# Mutating a Minibinder Against a Phosphatidylethanolamine-Binding Protein

The target was a phosphatidylethanolamine-binding protein from Mesorhizobium.

Target sequence: MMFASPAFDNDAVVPRRYTCGGEDVSPPFKWQGAPEGTKSFALTCHDPDAPSGTFFHWAIFDIPSSQLQLAERLPRTETFADGTKQAVNDFGRIGYAGPCPPKGHGIHHYHFRLFALDVDHLDLDKADCRQVQVALQAHILAFTEIVGCFQR

Starting binder sequence: NKYENLSEKDQDLRWLRIMAEGGSQFFILWAKIVKKDYKNDKEAQKSIKRFLKIWEKERKKRAKQ

Co-folded model of the target and the binder:
């Protein structure tokens, strides 16, 4: 399964546009080659380098198996017209929140993970990112990640 | 583009406000980091106190749900 961002390469710096230093909008993503039997996708973003331990910036899930991309600047809504859903992130708001590592803490690594799932829905409402992560574990057919880097 | 020119202090205060308004469980930890980083900045310290009140109100609201 191939997973990429039109906006930055794996292990590259996340453009300021998608961070607290800019507009704080979600990055774009594209994928292809999901396993046979894929019924939905989920995408998460977490920072394992945060002083709190793992910090979740985003979880978007119940993405229809016919959808092979996410545009940038997704609205901060719980449910999209196509059935796609977003969780509450560790900042306490729905949808994406960009990198904002404490100044002087060095480079943080932001893991954007795409999951191909064998169910069409996770049956979650008003979920946080950890609830999404737990719910998807038993349903993973494949996953791939891109790591973005950022520091202040 | 006003967001591209925010100082690191204003980025930190903006982010802390977002956490306060969201009732984030991580607010207290991040508030301590920001408070230490700007310990001699009276304006920043006043803002952090205001954000704490916002956060406490949001936590109480969520506890009633």
């Amino acid at each position: 399964m191939m997973f990429a961002s039109p906006a930055f390469d794996n292990d590259a710096v996340v453009p300021r546009r998608y961070t607290c230093g800019g507009e704080d909008v979600s990055p774009p993503f594209k994928w292809q080659g999901a396993p046979e039997g894929t019924k939905s996708f989920a995408l998460t973003c977490h920072d394992p380098d945060a002083p709190s331990g793992t910090f979740f910036h985003w979880a978007i899930f119940d993405i229809p198996s016919s959808q092979l991309q996410l545009a940038e600047r997704l609205p901060r809504t719980e449910t999209f017209a196509d059935g796609t859903k977003q969780a509450v992130n560790d900042f306490g708001r729905i949808g994406y929140a960009g990198p904002c590592p404490p100044k002087g803490h060095g480079i943080h690594h932001y893991h954007f993970r795409l999951f191909a799932l064998d169910v069409d829905h996770l049956d979650l409402d008003k979920a946080d990112c950890r609830q999404v992560q737990v719910a998807l574990q038993a349903h993973i057919l494949a996953f791939t990640e891109i790591v973005g880097c950022f520091q202040r | 583009n006003k967001y591209e020119n925010l100082s690191e202090k204003d980025q930190d205060l903006r982010w802390l406000r977002i956490m306060a308004e969201g009732g984030s469980q991580f607010f207290i930890l991040w508030a301590k980091i920001v408070k230490k980083d700007y310990k001699n900045d009276k304006e920043a310290q006043k803002s952090i106190k205001r954000f704490l009140k916002i956060w406490e109100k949001e936590r109480k609201k969520r506890a009633k749900q």

All structures and binding outcomes here were predicted by computation, not measured.

## The central patch and the charged edge

Round 1. Once M19N/F26H was introduced, the design became a weaker predicted binder than the starting template. The binder's Met19 had rested against the target's Phe55 and Phe91, and its Phe26 against the target's Ser52, Phe55 and Asp90. The variant could not be placed reliably, so its contacts were unknown. Polar side chains probably suited this aromatic patch poorly, although neither mutation was tested alone. The pair was discarded.

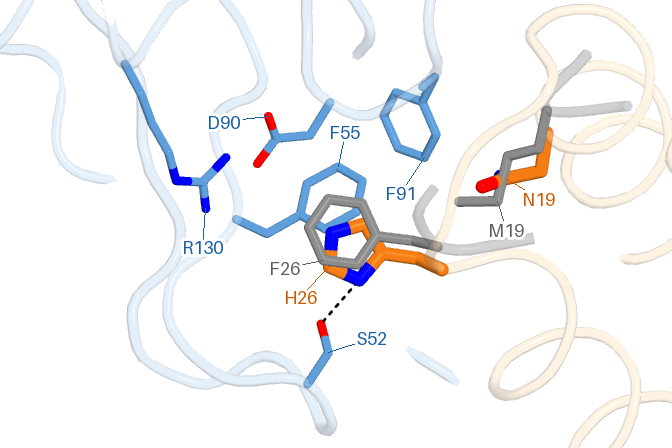
M19N/F26H near the target's Phe55, Asp90 and Phe91, with old side chains in gray, new ones in orange and target residues in blue. Only one of the repeated predictions is pictured each time, with dashes for its possible hydrogen bonds; only those that persist from model to model count as bonds in the text.

Round 2. Where L6M/E8D was made, predicted affinity climbed. The binder's Glu8 had simply lain against the target's Lys103, whereas the shorter Asp8 also formed a salt bridge with it. Binder Leu6 had lacked a stable partner, and Met6 only grazed target Cys20. Nearby, binder Tyr3 met target Glu23, binder Trp15 exchanged some neighbours, and binder Gln11 lost its hydrogen bond to target Arg152. The charge pairing plausibly helped, but its effect was not isolated. This variant became the template.

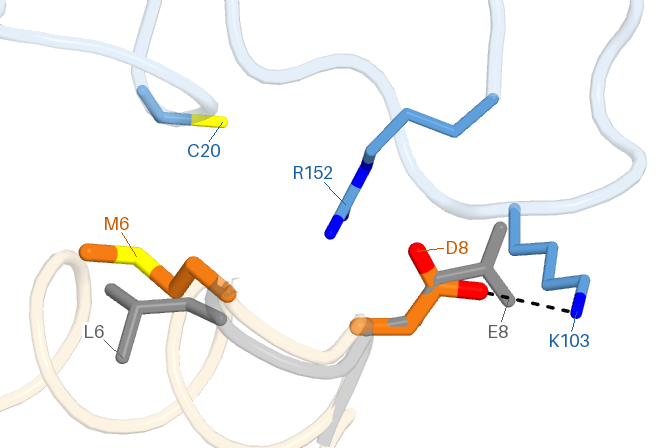
L6M/E8D with the target's Cys20, Lys103 and Arg152.

Round 3. The D12R variant gave a large loss of predicted affinity. Asp12, in the binder's first helix, had formed a salt bridge with the target's Arg152. No dependable arrangement emerged for the mutant, but reversing the charge presumably replaced attraction with repulsion between the arginines. The template kept Asp12.

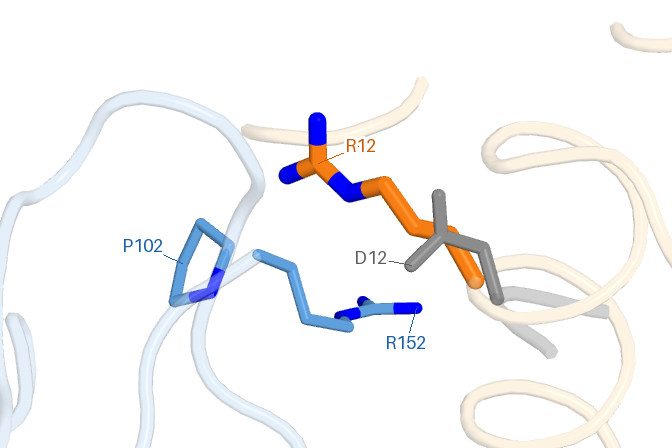
D12R beside the target's Pro102 and Arg152.

Round 4. The result for D8E/D12H was that predicted binding deteriorated. Restoring the binder's Glu8 removed the salt bridge to the target's Lys103. Binder His12 lay against target Pro102 and Lys103 and hydrogen-bonded to Arg152 and the Pro101 backbone, while binder Gln11 regained its bond to Arg152. These contacts apparently could not repay the loss of charge pairing at both mutated positions, and the template stood.

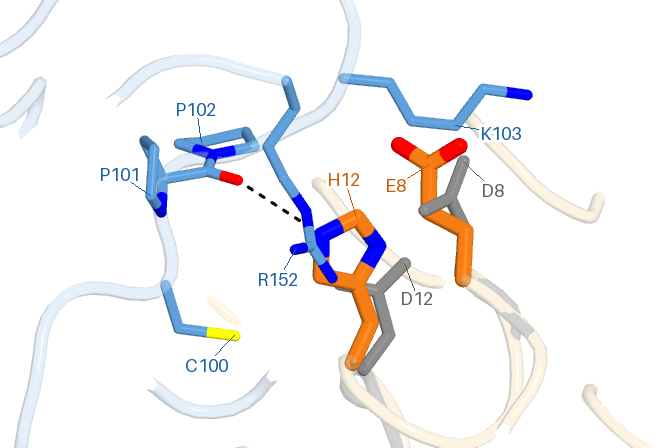
D8E/D12H with the target's Pro101, Pro102, Lys103 and Arg152.

## Helix 2 and the loop around the target's Pro51

Round 5. Under I33N, interaction with the target was predicted to be strongly disfavoured. Ile33, in the binder's second helix, had leaned on the target's Pro51, whereas Asn33 found no lasting partner. A proline ring offers a nonpolar surface, which a branched hydrocarbon probably covered much better than a small amide could. Ile33 was retained.

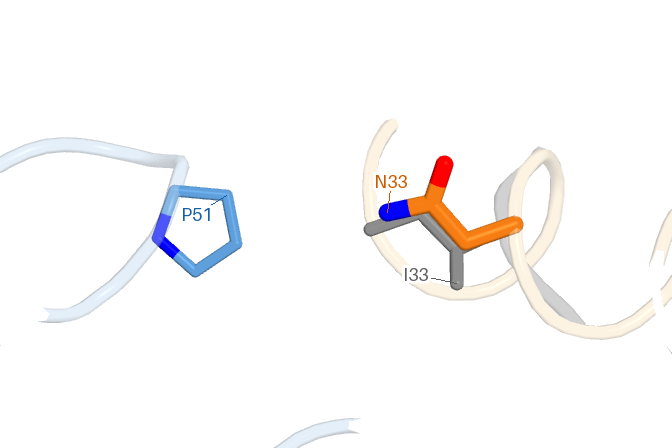
I33N next to the target's Pro51.

Round 6. In terms of predicted binding, F26L/I33V was a long step backward from the template. The binder's Phe26 had contacted the target's Ser52, Phe55 and Asp90, and its Ile33 the target's Pro51. The new complex was too uncertain to interpret. Both replacements were hydrophobic but smaller, which suggested that size or shape mattered in at least one of these positions. Neither was kept.

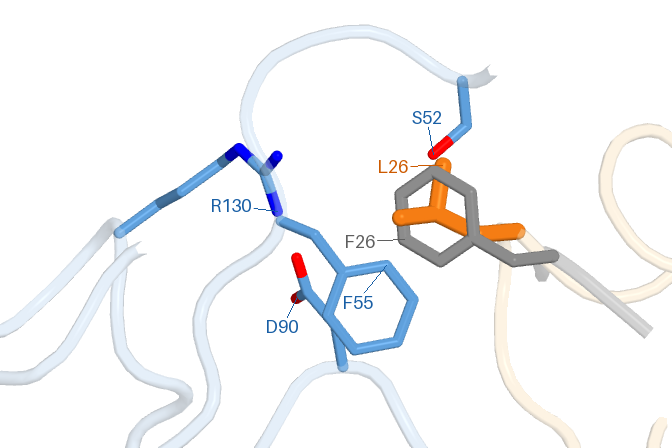
F26L among the target's Ser52, Phe55, Asp90 and Arg130.

Round 7. Once Q25M/F26I was introduced, the design became a far weaker binder in the prediction. Gln25, in the loop before the binder's second helix, had only brushed the target's Arg130, while Phe26 had sat against the target's Phe55 and its neighbours. The variant had no trustworthy placement. Loss of the aromatic ring was again a likely cause, although Q25M could have contributed. The template was unchanged.

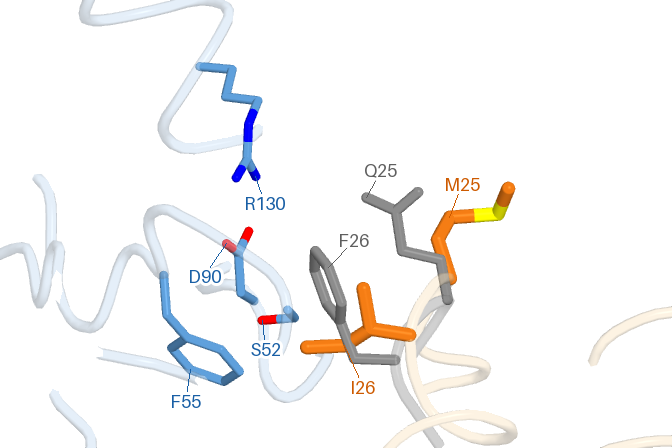
Q25M/F26I with the target's Ser52, Phe55, Asp90 and Arg130.

Round 8. Where D12T/I33E was made, modelled affinity fell steeply. The binder's Thr12 offered the target's Arg152 a hydrogen bond in place of a salt bridge. Binder Glu33 gave up target Pro51 and only skimmed His105, and binder Arg14 lost its hydrogen bond to the target's Gly22 backbone. Removing a paired charge and adding one beside a nonpolar ring may both have been costly. The variant was set aside.

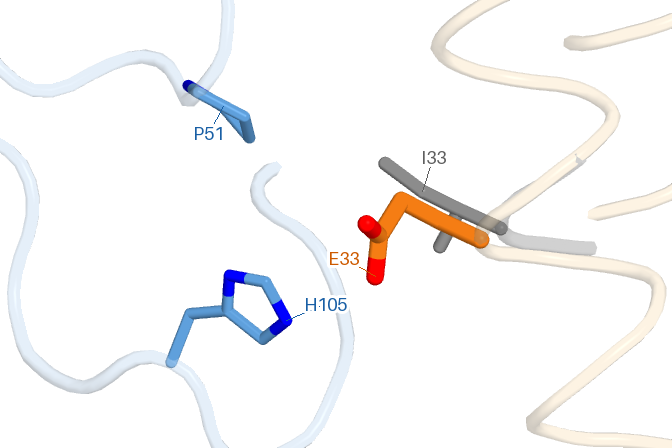
I33E with the target's Pro51 and His105.

## Around the target's Cys20, Phe91 and Cys100

Round 9. The Q11N variant showed a large loss of predicted affinity. The binder's Gln11 had fitted against the target's Cys20 and Gly21, but Asn11, shorter by a methylene group, made only glancing contact with them and with Arg152. The hydrogen bond from binder Arg14 to the target's Gly22 backbone also disappeared. Keeping the amide was evidently insufficient, perhaps because close packing along this loop mattered more. Gln11 stayed.

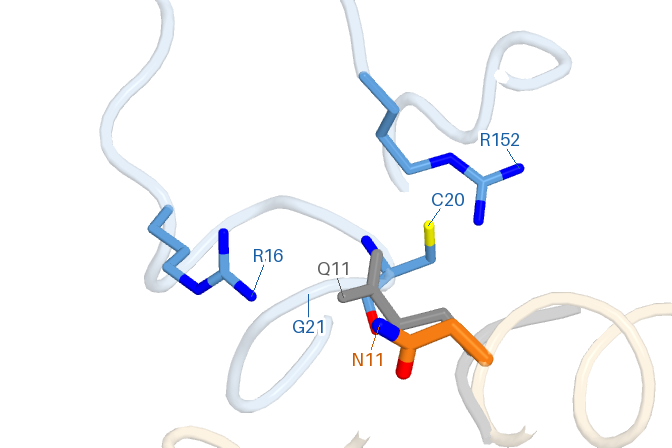
Q11N near the target's Cys20, Gly21 and Arg152.

Round 10. For S24Y/R62E, the finding was that predicted binding deteriorated sharply. Ser24, in the loop between the binder's first two helices, had hydrogen-bonded to the target's Asp90 backbone and nestled against Phe91. Arg62, in its third helix, had bonded to the target's Gly92 backbone. The mutant could not be positioned with confidence. Tyrosine may have been too bulky, and glutamate could not donate a hydrogen bond as arginine could. Both mutations were dropped.

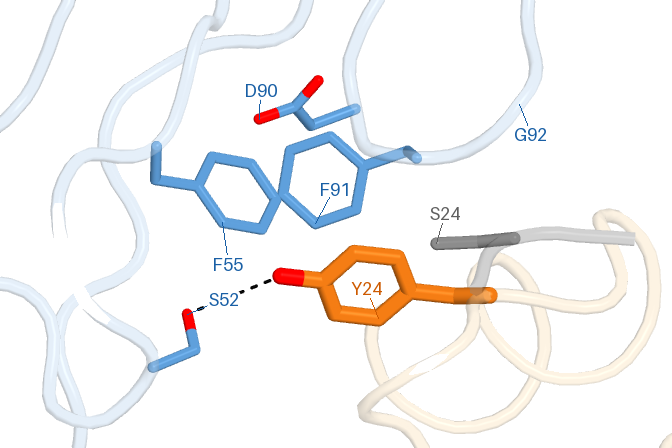
S24Y with the target's Phe55, Asp90, Phe91 and Gly92.

Round 11. Under W30R, the modelled interaction with the target was favoured. Trp30, in the binder's second helix, had lain against the target's Pro51 and Pro102. Arg30 gave up Pro51 but kept Pro102 and added a hydrogen bond to the target's Cys100 backbone. Arginine combines a hydrocarbon stem with a hydrogen-donating tip, and that combination apparently outweighed the nearby positive charge of the target's Arg152. W30R entered the template.

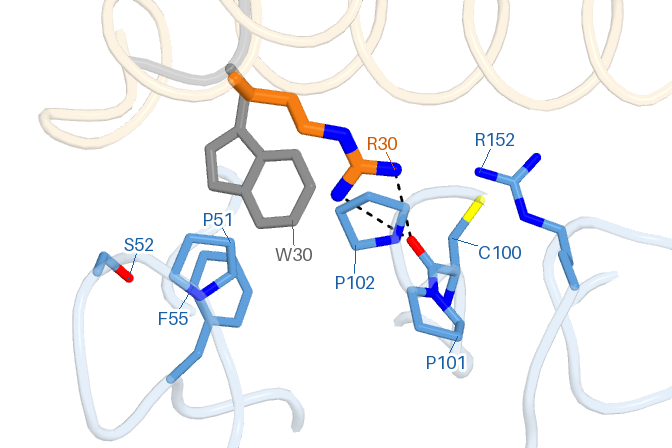
W30R among the target's Pro51, Cys100, Pro102 and Arg152.

Round 12. In terms of predicted binding, I18H was a step backward from the template. Ile18, in the binder's first helix, had touched the target's Phe91 and Arg93. His18 stayed against Arg93 and hydrogen-bonded to it but left Phe91, while binder Trp15 lost contact with target Asp24. The polar ring may have fitted less well than isoleucine despite its new bond, and it was not adopted.

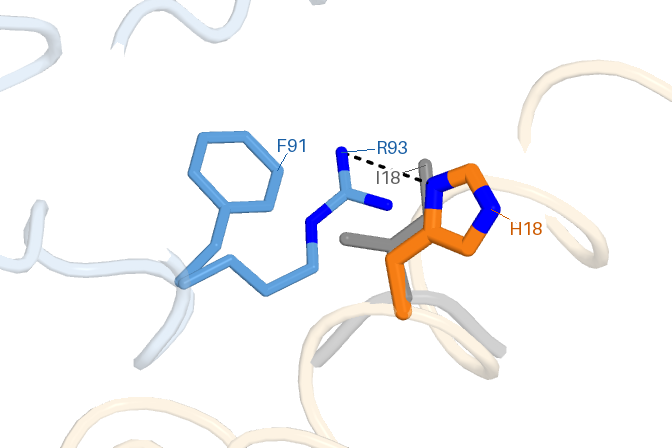
I18H beside the target's Phe91 and Arg93.

Round 13. Once S24D/L29F was introduced, the design became a much weaker predicted binder. The binder's Ser24 had bonded to the target's Asp90 backbone, and its Leu29 had covered the target's Pro51 and Ser52. No reliable model showed what replaced these contacts. Aspartate would have removed the hydroxyl donor and brought negative charge near Asp90, while phenylalanine might have crowded the Pro51 loop. The template remained as before.

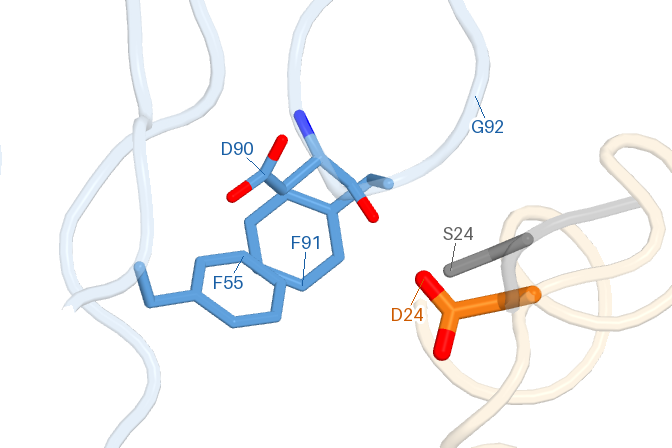
S24D near the target's Asp90, Phe91 and Gly92.

Round 14. Where Q11R was made, computed affinity slipped. The binder's Arg11 preserved the contact with the target's Cys20 and Gly21 and added a hydrogen bond to the Cys20 backbone, but it lay close to the target's Arg16 and Arg152. Binder Tyr3 also parted from target Glu23, and binder Ile18 from target Phe91. Repulsion and lost packing probably outweighed the new bond, so the template kept Gln11.

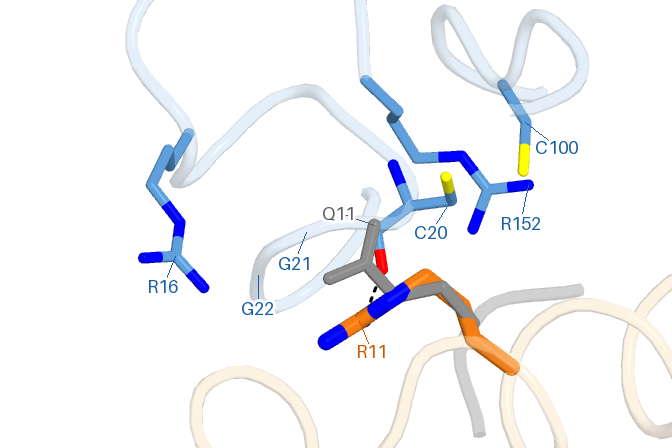
Q11R with the target's Arg16, Cys20, Gly21 and Arg152.

## The binding faces of helices 1 and 2

Round 15. The W15M/F26Y variant gave a gain in predicted affinity. The binder's Trp15 had spread across the target's Cys20, Asp24, Phe91, Ala97, Gly98 and Cys100, of which Met15 retained only Phe91 and Cys100. Binder Ile18 also lost touch with Phe91. Binder Tyr26, however, preserved the ring's contacts with target Ser52, Phe55 and Asp90 and added a hydrogen bond to Arg130. The hydroxyl, an easier fit for flexible methionine, or both could have been responsible. The pair was carried forward in the template.

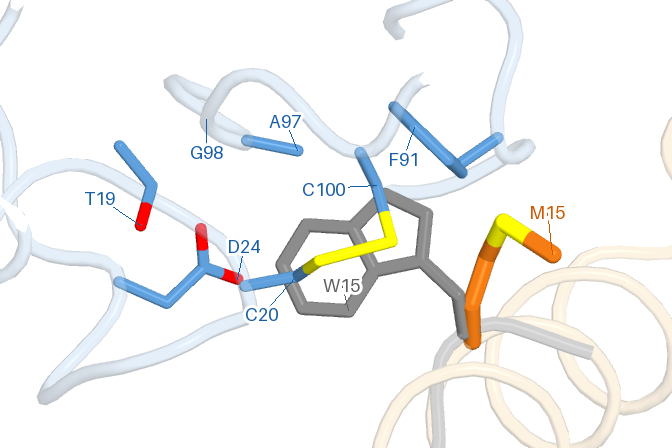
W15M among the target's Cys20, Asp24, Phe91 and Cys100.

Round 16. The result for Q11I/F51L was that predicted binding held about steady. The binder's Ile11 sat against the target's Cys20 and Gly21 as glutamine had, and binder Asp8 gained a salt bridge to target Arg152. Position 51, in the binder's third helix, made no persistent contact before or after. This supported the inference that position 11 needed packing more than an amide. The template was not replaced.

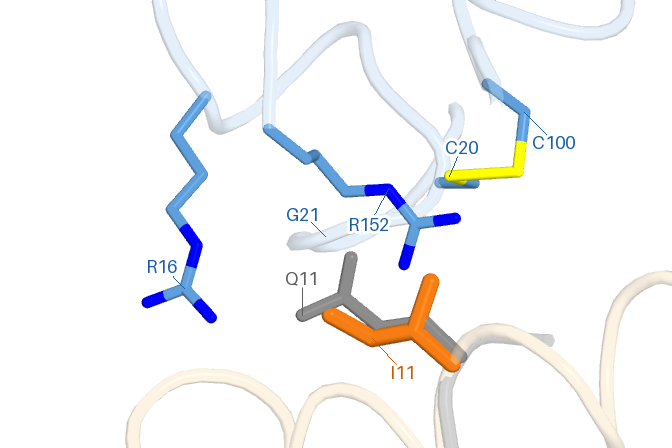
Q11I beside the target's Cys20, Gly21 and Arg152.

Round 17. Under Q11I/K57R, the predicted interaction was essentially unaffected. The binder's Ile11 again met the target's Cys20 and Gly21, now reaching Arg152 as well, and the bridge from binder Asp8 to Arg152 reappeared. Neither lysine nor arginine at binder position 57 engaged the target consistently. The contacts did not explain why the added bridge brought no gain. The template stood.

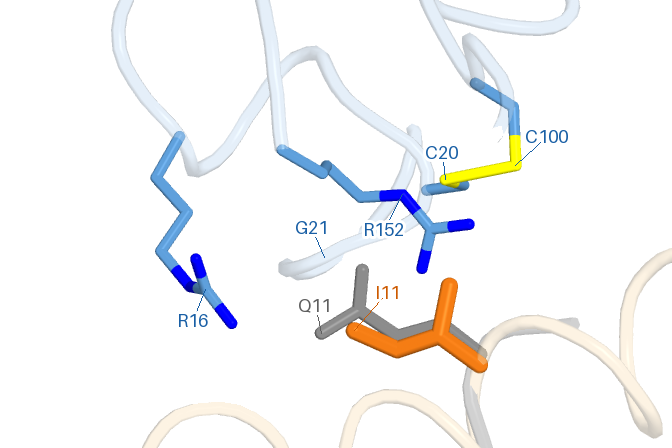
Q11I with the target's Arg16, Cys20, Gly21 and Arg152.

Round 18. In terms of modelled binding, L29S/I33V was a step backward from the template. The binder's Leu29 had rested on the target's Pro51 and Ser52, whereas Ser29 scarcely reached Ser52. Binder Val33 kept isoleucine's contact with target Pro102 but not with Pro51. Together the smaller side chains withdrew from Pro51, a likely reason for the decline, and neither was retained.

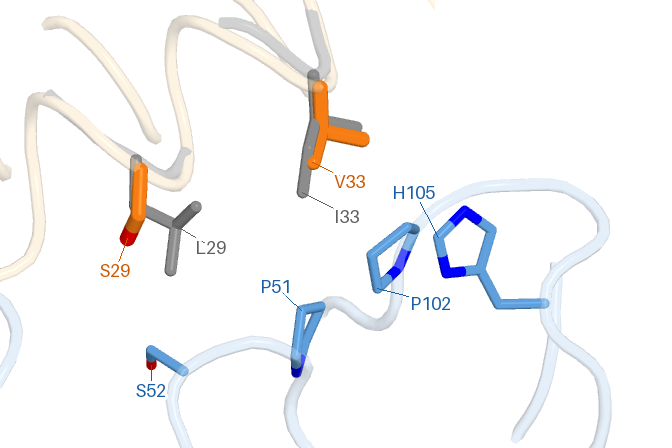
L29S/I33V near the target's Pro51, Ser52 and Pro102.

Round 19. Once I18Y/M19Q was introduced, the design was predicted to bind more weakly. The binder's Tyr18 lay against the target's Arg93 as isoleucine had, while Gln19 kept methionine's contact with target Phe91 but lost Phe55. New backbone-mediated hydrogen bonds, between binder Asp8 and target Arg152 and between binder Arg14 and target Glu23, did not compensate. As in round 1, an amide at position 19 may have suited the aromatic patch poorly, although it was never tested alone. The pair was rejected.

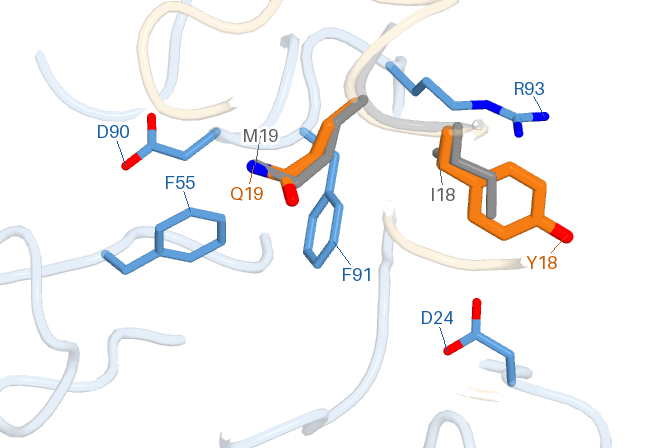
I18Y/M19Q with the target's Phe55, Phe91 and Arg93.

## The interface as a whole

The best design was the template from round 15, which carried L6M/E8D/W15M/F26Y/W30R. It was predicted to bind far better than the starting design, and its interface was modelled with confidence.

Final binder sequence: NKYENMSDKDQDLRMLRIMAEGGSQYFILRAKIVKKDYKNDKEAQKSIKRFLKIWEKERKKRAKQ

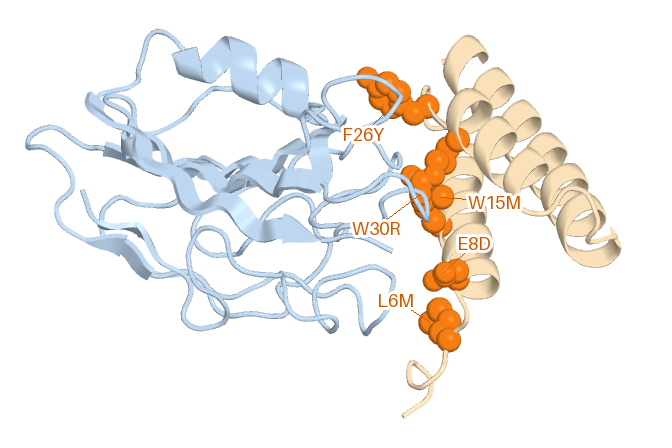
The final complex, with the target in pale blue, the binder in pale orange and side chains that differ from the start as orange spheres.

At the centre of the interface, the predictions favoured nonpolar cover for the target's Phe55 and Phe91, supplied by the binder's Met15, Met19 and an aromatic ring at position 26. Tyrosine there also reached the target's Arg130, though it was tested only alongside Met15. The binder's Leu29 and Ile33 covered the target's Pro51, and its Ile18 lay along the target's Arg93.

Around that centre, the predictions favoured aspartates at binder positions 8 and 12, facing the target's Lys103 and Arg152. They also favoured hydrogen bonds to the target's loop backbones, from a small Ser24 to Asp90, from Arg30 to Cys100 and probably from Arg14 to Gly22. Binder position 11 accepted glutamine or isoleucine, both of which stayed against the target's Cys20 and Gly21.

The clearest choices to avoid, each predicted to weaken binding on its own, were arginine at binder position 11 or 12, asparagine at 11 or 33, and histidine at 18. Paired mutations argued less directly against amides at 19, bulk or negative charge at 24, aliphatic side chains at 26, and serine or phenylalanine at 29. An added hydrogen bond did not by itself ensure better predicted binding, particularly when charge pairing or nonpolar contact was lost with it.